# Substitutions in a minibinder against the ACB domain of zebrafish acyl-CoA-binding domain-containing protein 5-B

Target sequence: AQKRFEAAVKVIRSLPEDGSYDLSDDMLVLFYSYYKQATEGPCNTLKPNSWDPIGKAKWEAWKDLGNMSKDQAMTEYVQEIQLIIETLPV

Starting binder, 71 residues: SMSKAQLVAIVLVILLEVDLKAAADEDEGLTEEEVIEIARKELEKTIKGFSPEDQKRARKIFDSMAAKILN

Predicted complex (target, then binder):
């Protein structure tokens, strides 16, 4: 799981930052939650008090994963990436 | 001609498929550079029917994304 997770993260990070290709907000929130759980474990930060709905959604998604293990979070991250592959117009 | 988003999606799919397969198979300790070259061969097969301009655009996008993966 670790090696596949690392590979998926590297490729996702390689996407252009110029806005020419953007993941949907729902996908970004989901990837963020699994990434944080996989790298930091269960949510360990205070609820943000910002007017940023995406940032709040990201934190809530991470918090909602509860005690999901780091290994399971890595697996879930890769599974979501594989679903993206199946839905991209290729 | 193809949009940049379409070309990025094609490159993304190729890189993900090749990199995830290499990670799952643990093929003989392939370096990331070697994995990227496998992906480049797959890119060339995929874009062979594209216009010369779109092929050039796809290669530029691939090179940019590959450089980020290697760094």
């Amino acid at each position: 799981a670790q090696k596949r997770f690392e590979a998926a993260v590297k490729v996702i990070r390689s996407l252009p930052e110029d806005g020419s290709y953007d993941l949907s907000d729902d996908m970004l929130v989901l990837f963020y939650s699994y990434y944080k759980q996989a790298t930091e474990g269960p949510c360990n930060t205070l609820k943000p008090n910002s007017w940023d709905p995406i940032g709040k959604a990201k934190w809530e998604a991470w918090k909602d994963l509860g005690n999901m293990s780091k290994d399971q979070a890595m697996t879930e991250y890769v599974q979501e990436i594989q679903l993206i592959i199946e839905t991209l117009p290729v | 001609s193809m949009s940049k988003a379409q070309l990025v999606a094609i490159v993304l799919v190729i890189l993900l498929e090749v990199d995830l397969k290499a990670a799952a198979d643990e093929d003989e300790g392939l370096t990331e550079e070697e994995v990227i070259e496998i992906a480049r061969k797959e890119l060339e097969k995929t874009i062979k029917g594209f216009s010369p301009e779109d092929q050039k655009r796809a290669r530029k996008i691939f090179d940019s994304m590959a450089a980020k993966i290697l760094n």

The site on the target spans two helices, one bearing Arg4, Ala8 and Val11 and the other Ile81 and Ile85. Beside them lie a loop from Leu15 to Leu23 and a tail from Leu88 to Val90. The binder lays helix 1 across this surface, while helices 2 and 3 reach the stretch from target Lys10 to Pro16. All structures and binding changes described here are computed, not measured in a laboratory.

## Helix 1 and the helix 3 contact

Round 1 makes p.Gln6Lys in binder helix 1, where the glutamine has no lasting contact with the target. When it is introduced, the predicted complex is slightly tighter. The lysine finds no steady partner either, so the contacts do not explain the gain. Lys6 is carried forward.

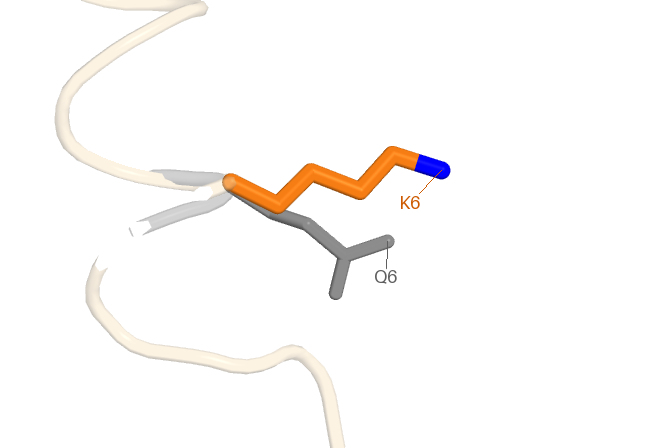
The p.Gln6Lys substitution, with the old side chain in gray and the new in orange; target residues, otherwise blue, are too distant to appear. Here and below, any dashes link polar atoms that lie close in one sampled model; some don't hold up in repeat predictions, and the text doesn't count them.

Round 2 makes p.Val13Met/p.Lys68Ser. Binder Val13 rests against target Leu88, while Lys68, on helix 3, touches target Ser14 and hydrogen-bonds to the backbone of target Leu15. The predicted change in binding is a decrease, and the pair is dropped. The methionine only grazes target Ile85 and Leu88, and the serine loses the backbone bond. Either poorer packing or the missing bond could be responsible.

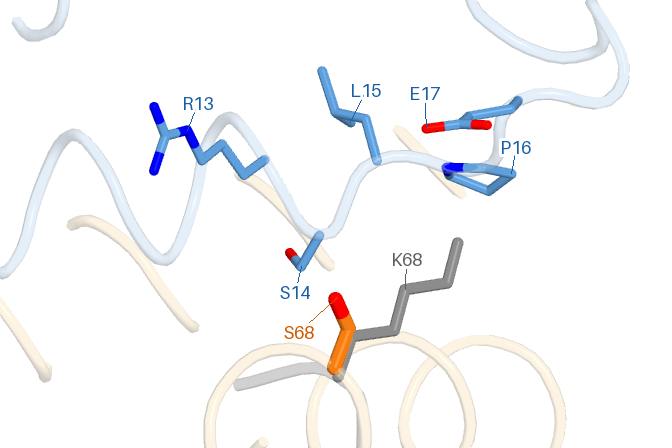
The p.Lys68Ser substitution beside target Ser14, Leu15 and Pro16.

Round 3 makes p.Leu20Met, replacing a leucine that lies against target Arg4 and Ala8. This binder is predicted to roughly match the running best, so leucine stays. The methionine settles against target Ala8 and Ile81, suggesting that another flexible, nonpolar chain can serve here.

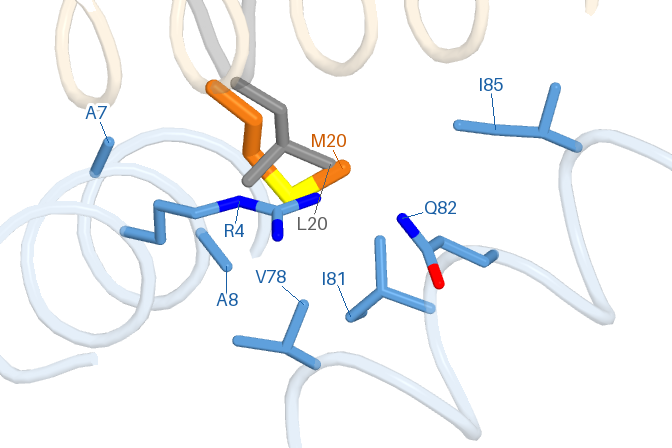
The p.Leu20Met substitution among target Arg4, Ala8 and Ile81.

Round 4 makes p.Val8Lys/p.Ala24Gly. Binder Val8 sits against target Pro16 and Tyr21, and binder Ala24 against target Arg4. For predicted binding, the pair is detrimental and is discarded. The lysine gains hydrogen bonds to the loop and salt bridges to target Asp18 and Asp22, but binder Ala9 and Leu12 lose target Tyr21, and the glycine hardly reaches Arg4. Stripping water from a charge may cost more than the new bonds repay, or glycine may loosen the helix.

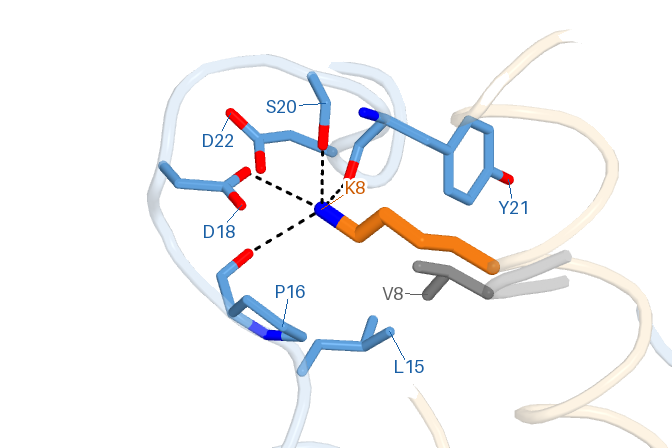
The p.Val8Lys substitution with target Pro16, Asp18, Tyr21 and Asp22.

## The surface around target Ile85

Round 5 makes p.Glu17Arg, at a helix 1 glutamate that leans on target Ile85. The prediction marks this as a better binder, and Arg17 joins the running best. The arginine touches the same isoleucine and forms no salt bridge, leaving the gain unexplained by contacts. One possibility is that positive charge suits the acidic residues along this end of the target.

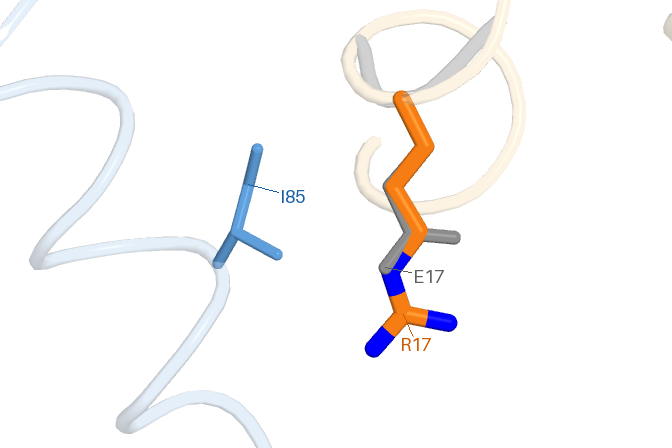
The p.Glu17Arg substitution next to target Ile85.

Round 6 makes p.Leu16Ile/p.Leu20Thr. Binder Leu16 bridges target Val11, Ile81 and Ile85, while binder Leu20 covers target Arg4 and Ala8. With both introduced, the modelled complex is far weaker, and the leucines stay. The isoleucine trades target Val11 for Ile84, and the threonine turns to hydrogen-bond with target Gln82. Binder Leu15, Asp19 and Ala23 also lose their hold on the target's first helix. These β-branched replacements may span the two helices poorly, though their effects cannot be separated.

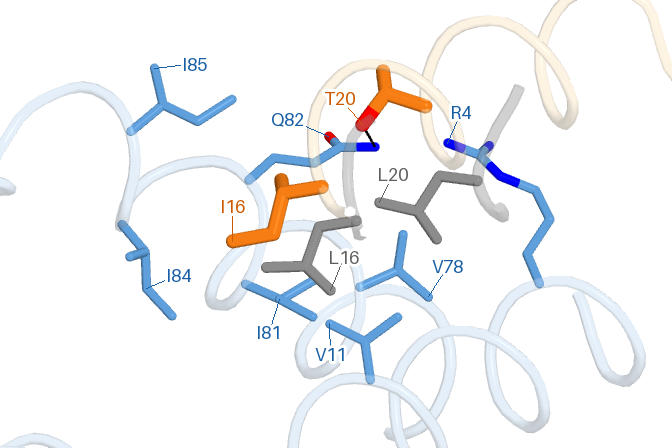
The p.Leu16Ile/p.Leu20Thr pair with target Arg4, Val11, Ile81, Gln82 and Ile85.

Round 7 makes p.Val13Trp/p.Arg17Leu. Binder Val13 touches target Leu88 and Val90, and binder Arg17 touches target Ile85. The computed change in binding is a large decrease, so neither is kept. Both new residues retain those partners and the tryptophan adds Ile85, but binder Leu15 loses target Val11. The bulky ring may displace helix 1, or removing arginine may undo the earlier gain.

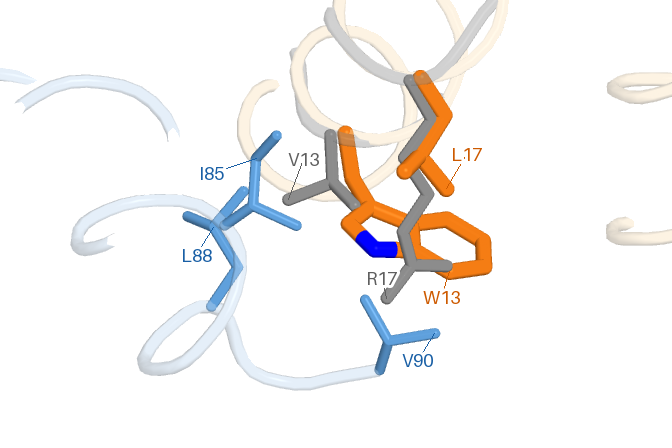
The p.Val13Trp/p.Arg17Leu pair facing target Ile85, Leu88 and Val90.

## The Tyr21 loop and the neighboring hydrophobic patch

Round 8 makes p.Val8Thr, at the valine against target Pro16 and Tyr21. This binder is expected to perform about as well as the running best and is not adopted. Threonine keeps both contacts, probably because its shape is so close to valine's.

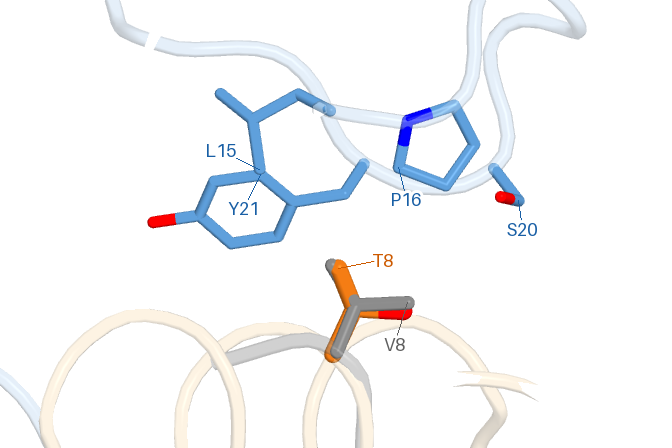
The p.Val8Thr substitution beside target Pro16 and Tyr21.

Round 9 makes p.Ala9Ser/p.Leu30Tyr. Binder Ala9 touches target Tyr21, whereas Leu30, in a binder loop, has no steady target partner. For predicted binding, the pair is probably detrimental and is set aside. The serine still meets Tyr21 and the new tyrosine stays off the interface, but binder Leu12 loses target Tyr21 and binder Val13 moves from target Leu88 to Ile85. Either substitution might cause this repacking.

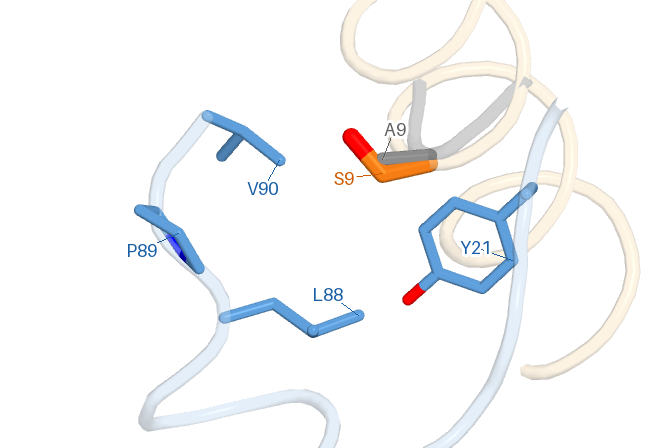
The p.Ala9Ser substitution with target Tyr21, Leu88, Pro89 and Val90.

Round 10 makes p.Leu16Trp, at the leucine spanning target Val11, Ile81 and Ile85. The prediction marks this as an essentially neutral change, and leucine remains. Tryptophan keeps those partners, adds target Ala8 and Val78, and hydrogen-bonds to target Gln82. Binder Leu12, Leu15 and Arg17 lose contacts, however, which may cancel the benefit of the broader footprint.

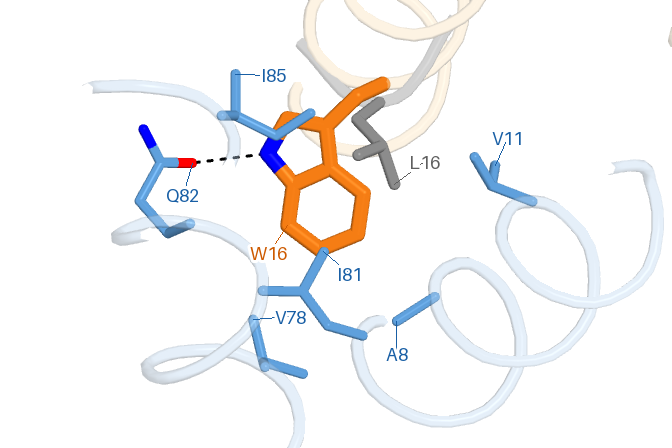
The p.Leu16Trp substitution among target Val11, Ile81, Gln82 and Ile85.

Round 11 makes p.Val8Thr/p.Ala9Asn. Both original residues touch target Tyr21, and the valine also meets target Pro16. When the pair is introduced, the predicted complex is tighter, and both are carried forward. The asparagine lies against target Tyr21 and Leu88 and hydrogen-bonds to Tyr21 and the backbone of target Pro89. Since p.Val8Thr alone is neutral, this amide link between loop and tail likely supplies the gain, perhaps with help from the threonine.

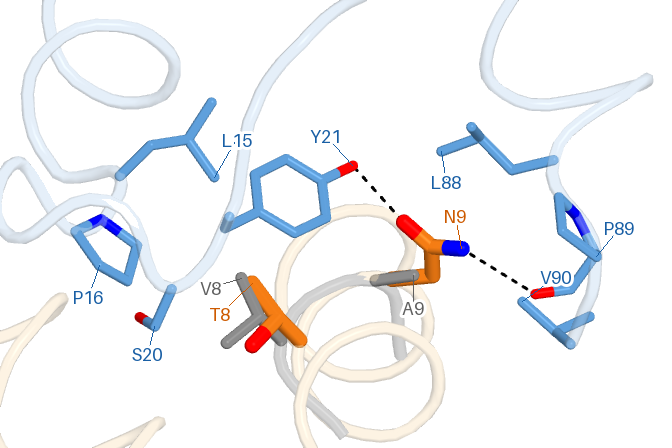
The p.Val8Thr/p.Ala9Asn pair with target Pro16, Tyr21, Leu88 and Pro89.

## The target's first helix and tail

Round 12 makes p.Leu20Lys/p.Lys68Asn. Binder Leu20 contacts target Arg4 and Ala8, and binder Lys68 contacts target Ser14 and the Leu15 backbone. Predicted binding falls steeply, and the pair is rejected. The new lysine leaves the first helix for target Gln82, while the asparagine bonds to the backbone of Ser14 instead of Leu15. As in round 6, binder Asp19 and Ala23 lose contacts. This suggests that position 20 prefers a nonpolar chain, although neither round isolates it.

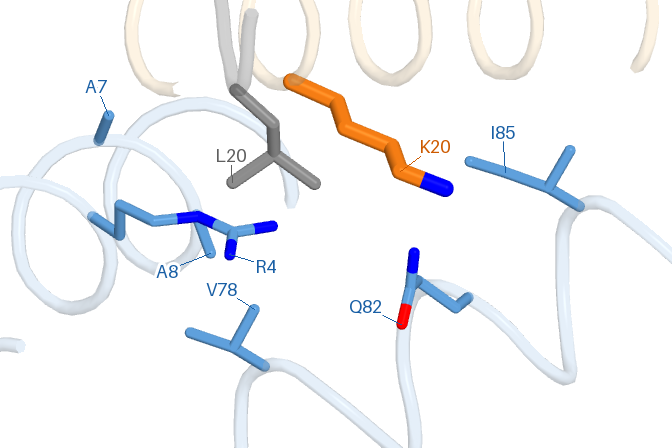
The p.Leu20Lys substitution with target Arg4, Ala8 and Gln82.

Round 13 makes p.Asp19Ala/p.Lys48Ala. Binder Asp19 lies against target Val11, while Lys48, on binder helix 2, makes no lasting target contact. This binder is predicted to outbind the running best and replaces it. Ala19 just brushes target Ala7 and Val11, and Ala48 remains without a partner. Farther away, binder Asn9 shifts from target Tyr21 to hydrogen bonds with Asp22, and binder Thr8 bonds to the target Ser20 backbone. Removing a carboxylate from a nonpolar surface may help, as may alanine's preference for helices, but neither substitution can be credited alone.

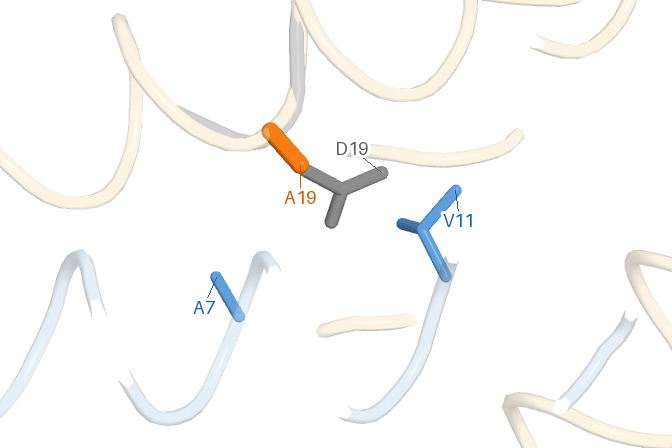
The p.Asp19Ala substitution opposite target Ala7 and Val11.

Round 14 makes p.Ile10Ala, shortening a side chain that touches target Val90. For predicted binding, the substitution is about neutral, and isoleucine is retained. Alanine still reaches Val90, while binder Lys6 exchanges that residue for a salt bridge with target Asp22. Bulk at position 10 appears dispensable.

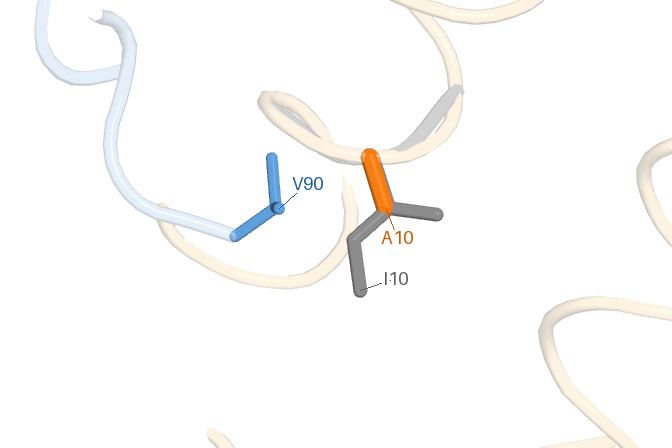
The p.Ile10Ala substitution beside target Val90.

## The interface as a whole

The best design carries p.Gln6Lys/p.Val8Thr/p.Ala9Asn/p.Glu17Arg/p.Asp19Ala/p.Lys48Ala. It is predicted to bind far better than the starting binder, with a confidently modelled interface.

Final binder: SMSKAKLTNIVLVILLRVALKAAADEDEGLTEEEVIEIARKELEKTIAGFSPEDQKRARKIFDSMAAKILN

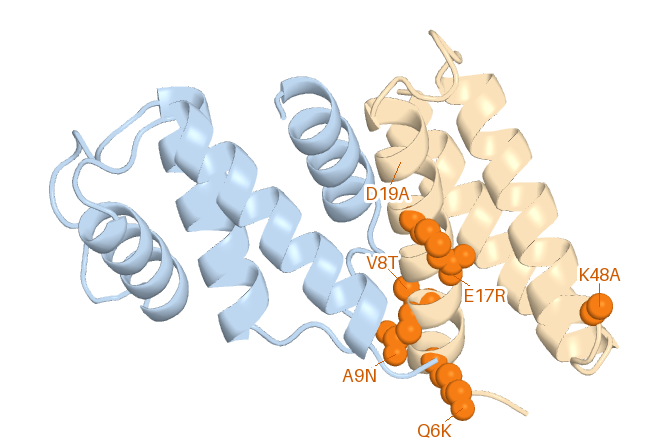
The final complex, with the target in pale blue, the binder in pale orange and the substituted side chains as orange spheres.

The predictions favor a nonpolar stripe on binder helix 1, in which Leu12, Val13, Leu15, Leu16 and Leu20 cover target Arg4, Val11, Leu15, Ile81, Ile85 and Leu88. Tryptophan at 16 and methionine at 20 are tolerated without advantage. Around the stripe, they favor valine or threonine at 8, a hydrogen-bonding asparagine at 9, arginine over glutamate at 17 and possibly alanine at 19. Binder Lys4 and Glu32 keep salt bridges to target Asp18 and Lys10, while binder Met65, Lys68 and Ile69 hold the region around target Ser14.

The changes to avoid are less certain, because each is tested only in a pair. The predictions disfavor designs with larger residues at 13, polar residues at 20 or shorter ones at 68, as well as those carrying lysine at 8 or isoleucine at 16. Added contacts appear to bring little when they disturb the packing of the stripe.